# Shaping an antibody interface against a DUF982 protein

Our target is a bacterial protein containing a DUF982 domain. The site is largely helical, with exposed hydrophobic side chains, an acidic edge and an adjoining loop. The binder is an antibody Fv, numbered sequentially along each chain.

Target sequence: MDRLQFEVPVRIAPAPGLPVEEIYSVEQALDFLQNWPARRQGKIHEAAFNACFGATVDVVKTEDACRAFMTFCRVSGLLAKDMMVPGKRGGEARGLRI

Starting design: VH: QVQLVQSGAEVKKPGSSVKVSCKASGGTLSNSIISWVRQAPGQGLEWMGWIVLIRGSINYAQKFQGRVIITADESSNTAYMELNSLKSEDTAVYYCAKLDLEYDPDFGFYYLTPREIWGQGTMVTVSS VL: DIVLTQTPLSLPVSLGDQASISCRSSQSLLYKYGNTYLHWYLQKPGQSPKLLIYKVSNRASGVPDRFSGSGSGTDFTLKISRVEAEDLGVYFCSQLFRGLPITFGAGTKLELK

Predicted structure:
Amino acid sequence: MDRLQFEVPVRIAPAPGLPVEEIYSVEQALDFLQNWPARRQGKIHEAAFNACFGATVDVVKTEDACRAFMTFCRVSGLLAKDMMVPGKRGGEARGLRI
Amino acid sequence: QVQLVQSGAEVKKPGSSVKVSCKASGGTLSNSIISWVRQAPGQGLEWMGWIVLIRGSINYAQKFQGRVIITADESSNTAYMELNSLKSEDTAVYYCAKLDLEYDPDFGFYYLTPREIWGQGTMVTVSS
Amino acid sequence: DIVLTQTPLSLPVSLGDQASISCRSSQSLLYKYGNTYLHWYLQKPGQSPKLLIYKVSNRASGVPDRFSGSGSGTDFTLKISRVEAEDLGVYFCSQLFRGLPITFGAGTKLELK
Repeated sequence: MDRLQFEVPVRIAPAPGLPVEEIYSVEQALDFLQNWPARRQGKIHEAAFNACFGATVDVVKTEDACRAFMTFCRVSGLLAKDMMVPGKRGGEARGLRI
Repeated sequence: QVQLVQSGAEVKKPGSSVKVSCKASGGTLSNSIISWVRQAPGQGLEWMGWIVLIRGSINYAQKFQGRVIITADESSNTAYMELNSLKSEDTAVYYCAKLDLEYDPDFGFYYLTPREIWGQGTMVTVSS
Repeated sequence: DIVLTQTPLSLPVSLGDQASISCRSSQSLLYKYGNTYLHWYLQKPGQSPKLLIYKVSNRASGVPDRFSGSGSGTDFTLKISRVEAEDLGVYFCSQLFRGLPITFGAGTKLELK
């Protein structure tokens, strides 16, 4: 298995009417984060970017980069329905686990 | 604050091996990357490989794969680089550099900081 | 591997001159949040390299503000607004982009006319 490949792809639904995208790797996650609109970039976007970059140099485990990217997707309302944990919605998880 | 002190200069014959040490003082190697870079006389810098101590992971430049062994001993606060099957082209100053990592408690991972320090260099001469 | 091409290889100056050194990469290094790991180092004679500029434009601790870095994509520039004697030596750019290996430019020797 490629070191930077996710064990399970992150499935995202970026807007109503757009097709679901599947993100299979750290490199694909970086491409997605790179193209994210500047006005919607914040602390969680930056953390996901830093985690994914850290994985490319083996400072961050790929699974931790995937988790950071999923947290960004969850907080940003991007996760496809099948990726969401029942009863949790949008990242209002200050002090809580997401 | 943290200093890296490398082992002394060495003169080697072709076909032999060299092991350069890099000891940190005034701090620890933990939570850092130790990178090895060499510089042939009058030439530029060439990255050889590095060890990520928090992961225990090692990456070598392809040119040196199979000839270089990078290790660290955290109990002695020392990193090592061993280069085997020496050739005259391996005559160079060998540097270690410590790249600091910092933990992000909010997100649970380490990230690379801009803080780095370099050892004084170790001259290795390979003469026929 | 990403190739960094520095120009000029030798830059003769008088003290007080403005100096400009170019580093061009073989592929785009464009990245978010200043995570373009394009660094500049100064190596003075008999010394190890010392980090001057990290991530394109950020001065390392203790580096005077007469040093500035800029650039994006494939083209990066280090400028010294007024060269002082302590600035003489060899300048290297380096990159770390989407993985290893780290690569360096061949160097630019800043020297007196």

All structures and binding effects here are model predictions, not experimental findings. Each variant is built on the running best and compared with it.

## Around the target's loop and central helix

We begin with heavy-chain Asn59Glu + light-chain Gly99Pro. The asparagine grazes target Asp58, and the glycine grazes target Thr56 and Val57. Should the pair be adopted, the target is predicted to be held about equally tightly, so we keep the starting design. Proline packs against Thr56 and Val57, but the glutamate finds no steady partner and some packing elsewhere is lost.

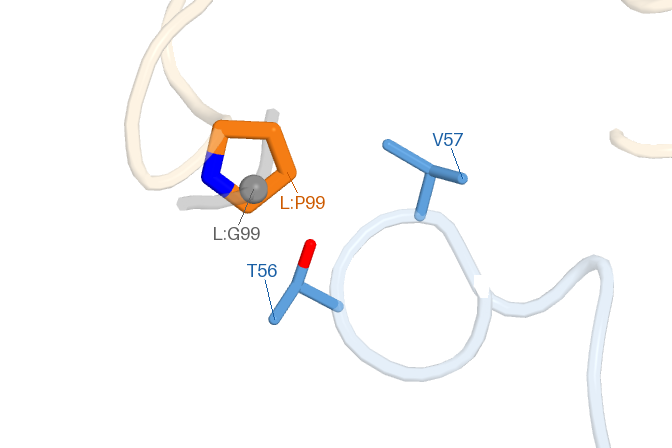
Light-chain Gly99Pro beside target Thr56 and Val57, with the old side chain gray, the new one orange and target residues blue. In every panel, a dashed line is a polar contact in that particular model; the text follows the consensus of the predictions, so the two can differ.

Next is heavy-chain Ile33Tyr + Phe109Leu. Ile33 only brushes target Val59, while Phe109 rests on target Ala47, Asn50, Ala51 and Val60. The computed outcome is a greatly destabilized complex, with no reliable pose. Leucine may underfill the space over those alanines, or tyrosine may crowd the loop; we cannot separate the two.

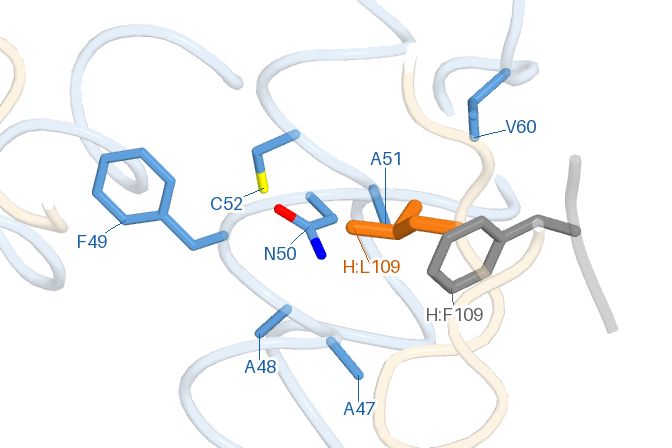
Heavy-chain Phe109Leu, laid onto the earlier pose, near target Ala47, Asn50, Ala51 and Val60.

Now take heavy-chain Arg55Ser + Glu102Asp. Arg55 forms a salt bridge with target Asp58, hydrogen-bonds to the Val60 backbone and packs on Val59 and Lys61; Glu102 has no steady contact. The predicted interface is worse than that of the running best. Ser55 merely grazes Asp58, and Asp102 remains unengaged. Serine is probably too short to reach along the loop, though it is not tested alone.

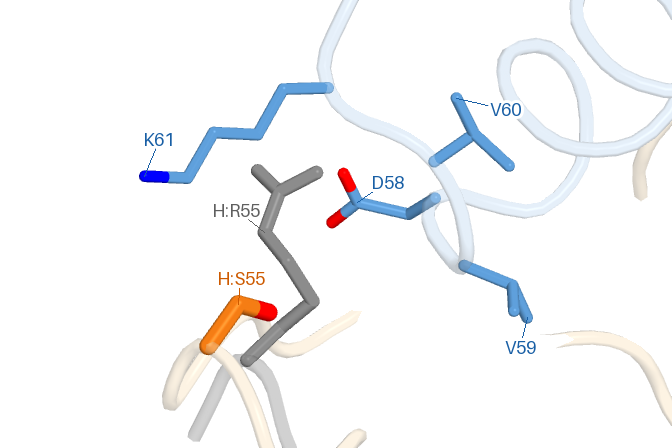
Heavy-chain Arg55Ser beside target Asp58, Val59, Val60 and Lys61.

Consider heavy-chain Ile33Val + light-chain Tyr37Phe + light-chain Arg98Leu. Ile33 lies lightly against target Val59, Tyr37 packs on target Phe53, and Arg98 pairs with target Asp31. According to the prediction, these make the binder far worse at holding the target. No dependable pose emerges. Removing the salt bridge is a plausible cause, but either milder substitution could contribute.

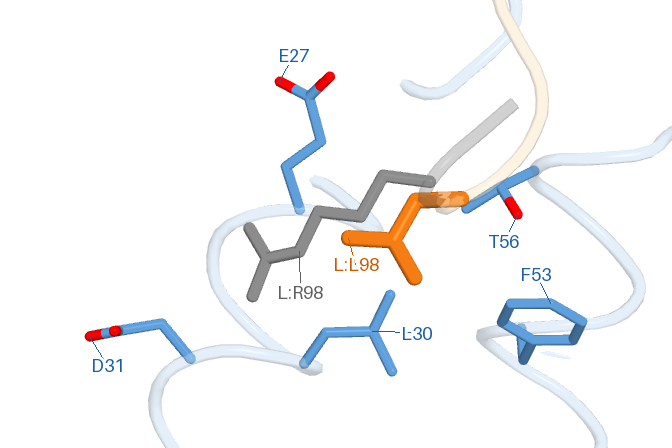
Light-chain Arg98Leu near target Glu27, Leu30 and Asp31.

Light-chain Asn35Tyr replaces a residue that packs on target Phe49 and hydrogen-bonds to Asn50. With it, the modelled association seems to hold, and the running best stays. The ring packs on target His45, Glu46 and Phe49, perhaps just compensating for the lost hydrogen bond.

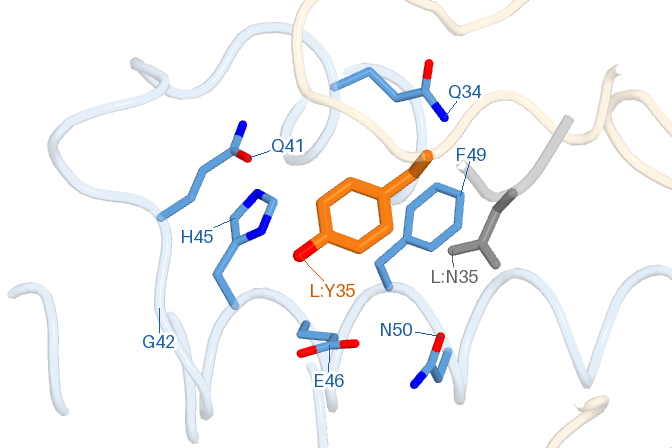
Light-chain Asn35Tyr near target His45, Glu46, Phe49 and Asn50.

Heavy-chain Tyr110Lys changes a ring that only skims target Val59 and Val60. Should it be adopted, we expect the target to be held more weakly. The lysine makes glancing contact with target Glu46 and Asn50, while heavy-chain Phe109 shifts from Ala47, Asn50 and Ala51 to Gly54 and Val59. The tyrosine may therefore help position its neighbor.

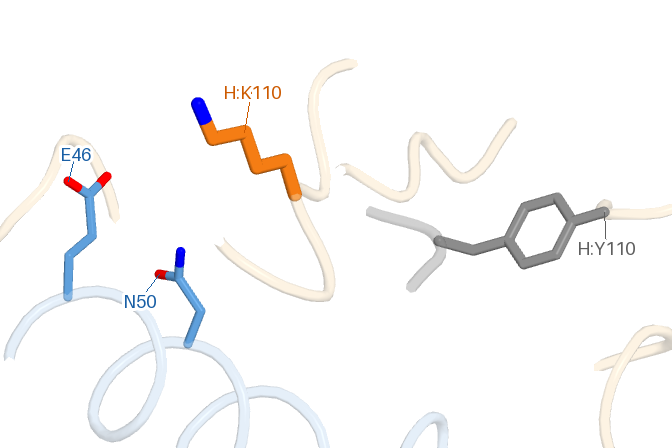
Heavy-chain Tyr110Lys near target Glu46 and Asn50, with the old binder laid onto the new pose.

We turn to heavy-chain Val52Tyr + light-chain Lys32Met. Val52 packs on target Val59; Lys32 hydrogen-bonds to the target's Gln34 backbone and lies against Gln34, Gln41 and Phe49. The predicted outcome is severe destabilization, and the binder cannot be placed with confidence. Tyrosine may be too bulky beside Val59, and methionine's side chain cannot donate that hydrogen bond. Either could matter.

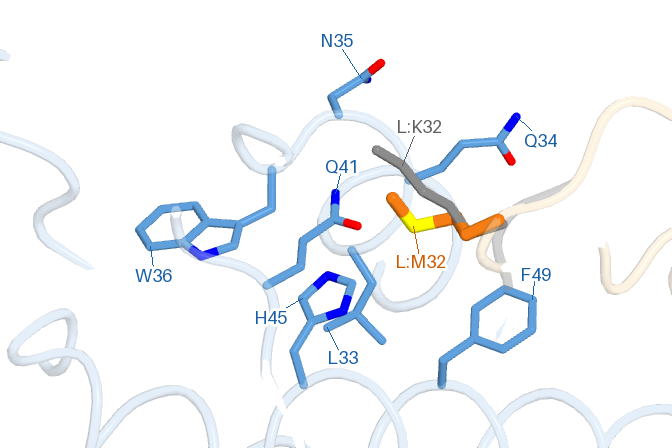
Light-chain Lys32Met near target Gln34, Gln41 and Phe49.

Heavy-chain Arg55His revisits the arginine that spans the target's loop from Asp58 to Lys61. The modelled interface is about equal to that of the running best, so arginine stays. Histidine hydrogen-bonds to the backbone of Asp58 and Val59 and packs on Lys61. Set beside the serine variant, this suggests that reaching the loop matters more than the salt bridge itself.

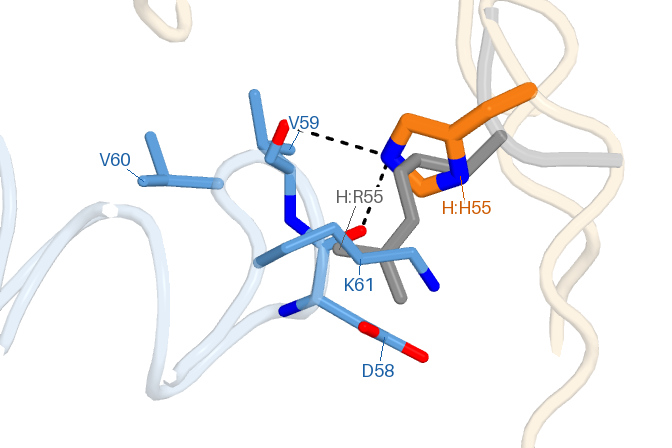
Heavy-chain Arg55His beside target Asp58, Val59, Val60 and Lys61.

## The Phe53 surface and its rim

Here is heavy-chain Leu29Phe + heavy-chain Leu112Phe + light-chain Gly99Arg. Neither leucine touches the target steadily, and the glycine sits loosely by target Thr56 and Val57. According to the prediction, the binder becomes better at holding the target, and all three substitutions are carried forward.

Phe112 now packs on target Phe53, Val57 and Val59, Arg99 forms a salt bridge with target Glu27, and Phe29 stays out of contact. Covering that hydrophobic patch is an attractive explanation, but the credit cannot be divided here.

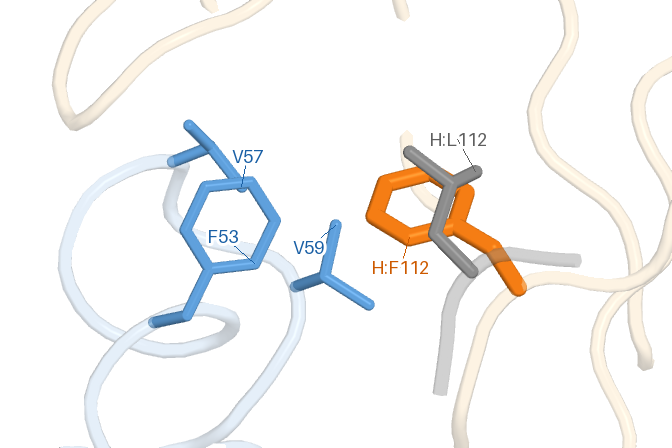
Heavy-chain Leu112Phe with target Phe53, Val57 and Val59.

Next comes light-chain Tyr31Phe + Tyr33Ser. In the running best, Tyr31 packs on target Phe49 and Phe53. Tyr33 hydrogen-bonds to target Gln41 and His45 and packs against them, Glu46 and Phe49. With this pair, the computed association seems to improve, and both are kept.

Phe31 retains the aromatic packing, Ser33 hardly reaches the target, and heavy-chain Phe107 gains contact with target Thr71. The local contacts do not explain the gain; perhaps a smaller residue at the rim lets the binder settle differently.

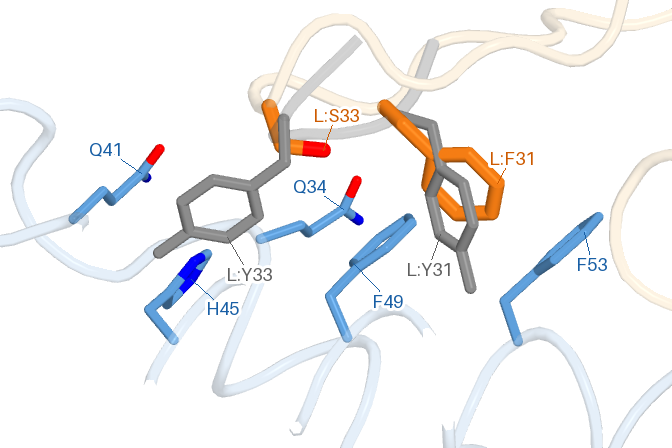
Light-chain Tyr33Ser and Tyr31Phe near target Gln41, His45, Phe49 and Phe53, with the old binder laid onto the new pose.

Now try heavy-chain Phe112His + light-chain Lys32Arg + light-chain Leu100Phe. Phe112 covers target Phe53, Val57 and Val59; Lys32 now packs on target Gln34 and hydrogen-bonds to target Asn35; Leu100 touches target Val57. Should these be adopted, the target is predicted to be held much more weakly. Arg32 still engages Gln34 and Phe100 still meets Val57, but His112 has no steady contact. A polar ring probably suits this patch poorly, although the other substitutions may share responsibility.

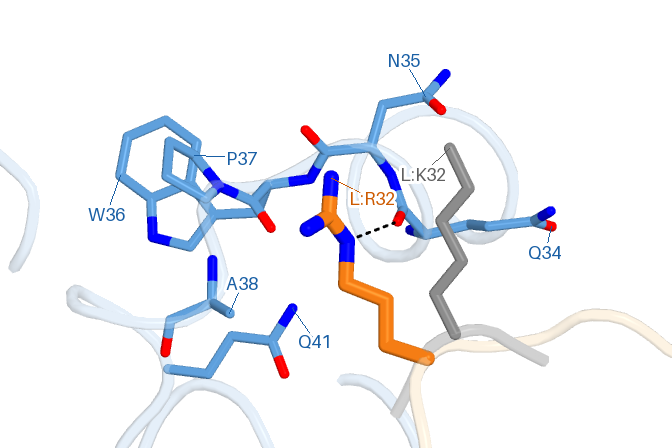
Light-chain Lys32Arg near target Gln34, Asn35 and Gln41.

Light-chain Phe97Ala trims a residue that only brushes target Phe53 and Val57. The computed outcome is a destabilized complex. Alanine still grazes Phe53, but contacts rearrange elsewhere: heavy-chain Arg55 and Asn59 lose hydrogen bonds to the target's loop. The ring may support the binder's own shape.

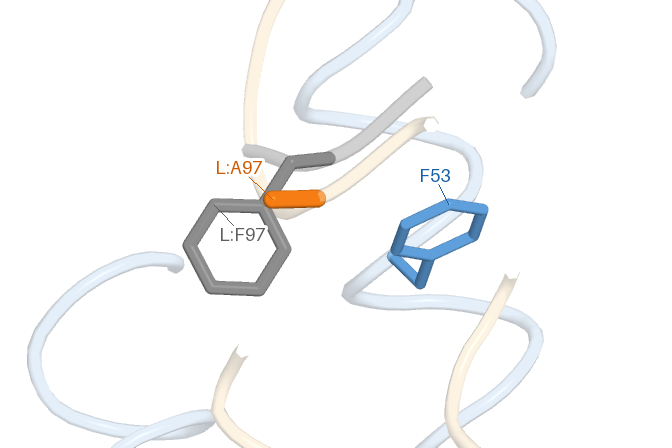
Light-chain Phe97Ala beside target Phe53.

Take heavy-chain Phe112Thr + light-chain Arg99His. Phe112 sits on the hydrophobic patch, while Arg99, in the current pose, only skims target Thr56 and Val57. The predicted interface is far worse than that of the running best. His99 makes the same faint contacts, Thr112 loses the patch, and heavy-chain Phe107 and Gly108 lose their backbone hydrogen bonds to target Arg67. Leucine, histidine and threonine all lack steady contact at heavy-chain 112, which argues for a large nonpolar ring there.

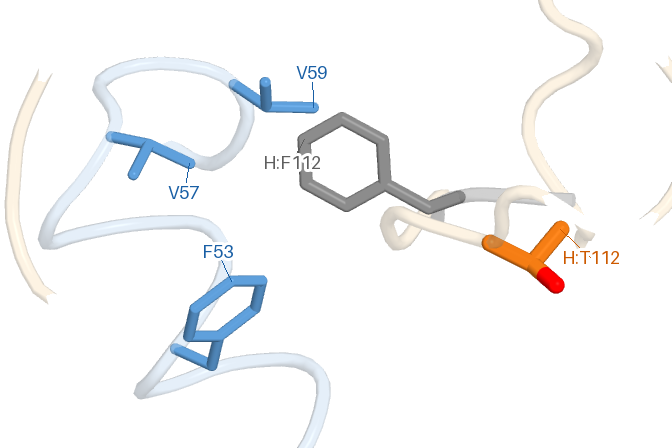
Heavy-chain Phe112Thr with target Phe53, Val57 and Val59.

## Across the helical face

We move to heavy-chain Gly108Glu + heavy-chain Tyr111Ser + light-chain Leu96Ile. Gly108 bonds through its backbone to target Arg67, Tyr111 grazes target Asn50, and Leu96 packs on target Phe53 and Val57. According to the prediction, the binder is no better or worse at holding the target, so none is kept. Glu108 preserves the backbone bond, Ser111 has no steady contact, and Ile96 retains only Phe53. The tyrosine apparently contributes little, unless the effects cancel.

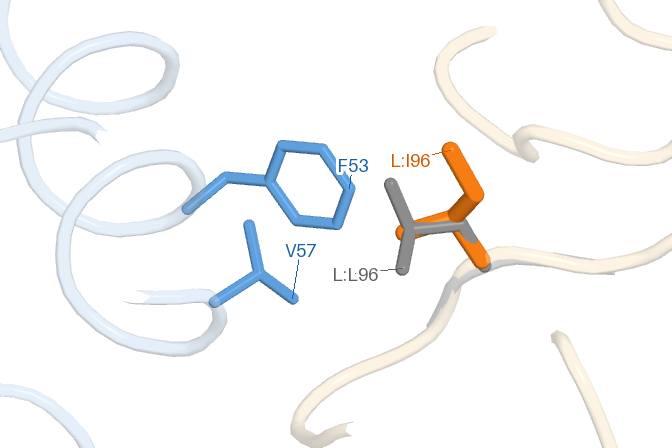
Light-chain Leu96Ile beside target Phe53 and Val57.

Consider heavy-chain Phe107Asp + light-chain Arg98Ser. Phe107 packs on target Ile44, Ala47, Ala68 and Thr71 and bonds through its backbone to Arg67; Arg98 pairs with target Asp31. With these substitutions, the modelled association seems to deteriorate sharply, leaving no trustworthy pose. Aspartate would put charge on a mostly nonpolar surface, and serine cannot form the salt bridge. Both variants lacking Arg98 fare badly, but neither isolates it.

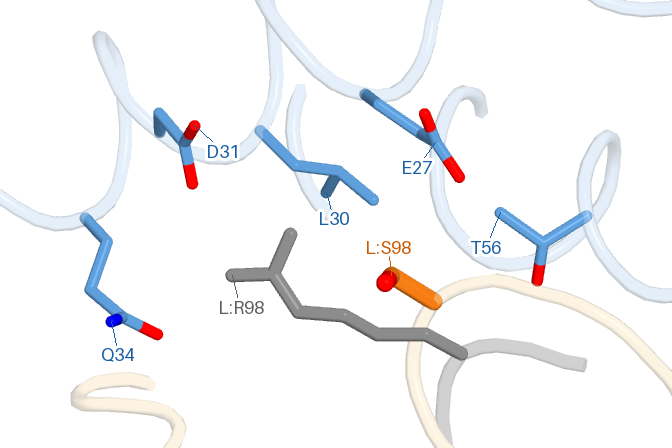
Light-chain Arg98Ser near target Glu27, Leu30 and Asp31.

Light-chain Asn35Tyr returns, now replacing an asparagine that only packs on target Phe49. Should it be adopted, we expect the target to be held equally tightly, and asparagine stays. The tyrosine meets target Glu46 and Phe49, so extra bulk at this rim again appears to buy nothing.

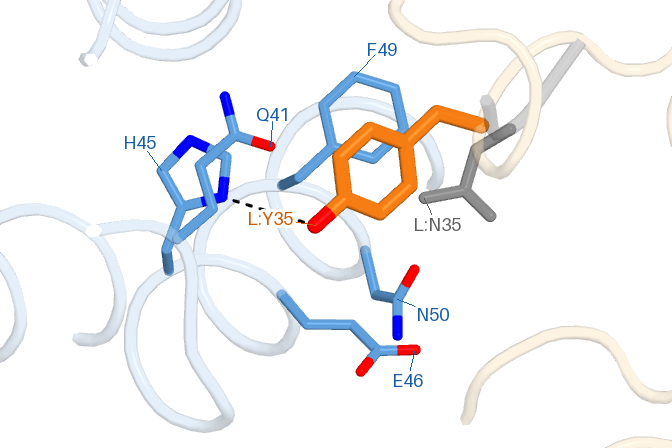
Light-chain Asn35Tyr near target Glu46 and Phe49.

Heavy-chain Tyr111Phe removes the hydroxyl from a ring that barely reaches target Asn50. The predicted outcome is a stabilized complex, and this becomes the running best. Phe111 packs on target Asn50, Phe53 and Gly54, while light-chain Arg98 gains contacts with target Leu30 and the Glu27 backbone. Without a hydroxyl to accommodate, the ring can probably lie closer to the helix, where glycine leaves room. That would also explain why serine made little difference: tyrosine was scarcely using this surface.

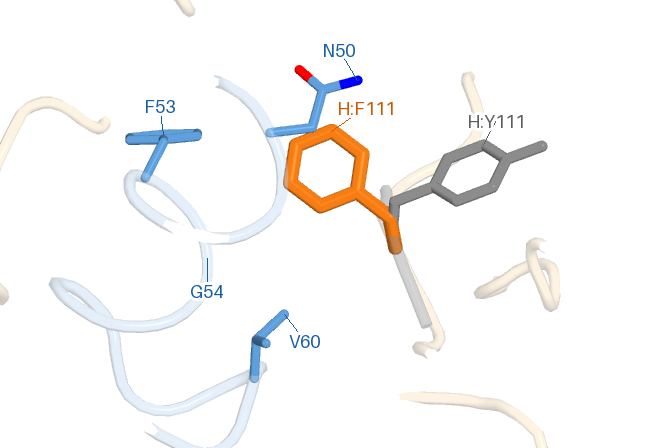
Heavy-chain Tyr111Phe with target Asn50, Phe53 and Gly54.

Light-chain Phe31Tyr restores the hydroxyl to a ring packed on target Phe49 and Phe53. The modelled interface is about equal to that of the running best, so phenylalanine stays. Tyrosine makes the same contacts. This hints that light-chain Tyr33Ser drove the earlier paired gain, though the background has since changed.

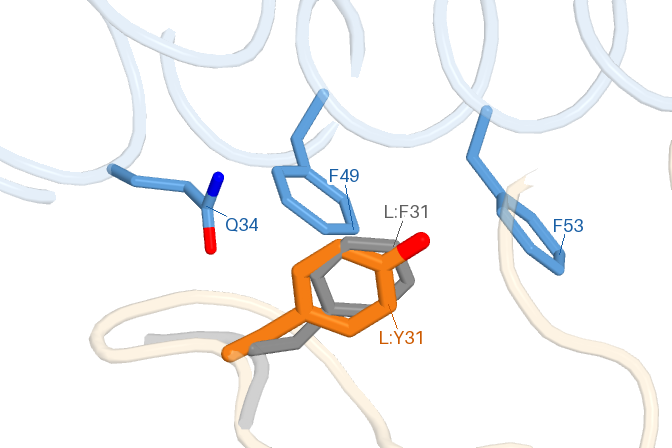
Light-chain Phe31Tyr with target Phe49 and Phe53.

## The whole interface

The overall best carries heavy-chain Leu29Phe + Tyr111Phe + Leu112Phe and light-chain Tyr31Phe + Tyr33Ser + Gly99Arg. It is predicted to bind far better than the starting design, with a confidently modelled interface.

Final design: VH: QVQLVQSGAEVKKPGSSVKVSCKASGGTFSNSIISWVRQAPGQGLEWMGWIVLIRGSINYAQKFQGRVIITADESSNTAYMELNSLKSEDTAVYYCAKLDLEYDPDFGFYFFTPREIWGQGTMVTVSS VL: DIVLTQTPLSLPVSLGDQASISCRSSQSLLFKSGNTYLHWYLQKPGQSPKLLIYKVSNRASGVPDRFSGSGSGTDFTLKISRVEAEDLGVYFCSQLFRRLPITFGAGTKLELK

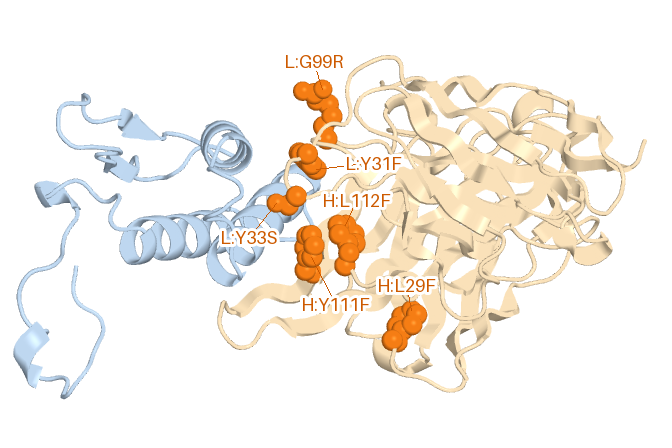
The final complex, with the target pale blue, the binder pale orange and side chains that differ from the start as orange spheres.

So what does this target want? The predictions favor nonpolar rings across its helical face: heavy-chain Phe107 on Ile44 and Ala47, Phe109 on Ala47, Ala51 and Val60, Phe111 on Asn50, Phe53 and Gly54, and Phe112 on Phe53, Val57 and Val59. At light-chain 31, either phenylalanine or tyrosine serves against target Phe49 and Phe53.

At the edges, they favor light-chain Arg98 opposite target Asp31, arginine or histidine at heavy-chain 55 to reach the target's loop, and probably a small residue at light-chain 33.

They discourage small or polar replacements for the central rings and, more tentatively, bulk at heavy-chain 33 and 52 beside target Val59. They also favor keeping heavy-chain Tyr110 and light-chain Phe97, which touch the target only lightly but may hold the rest of the interface in place.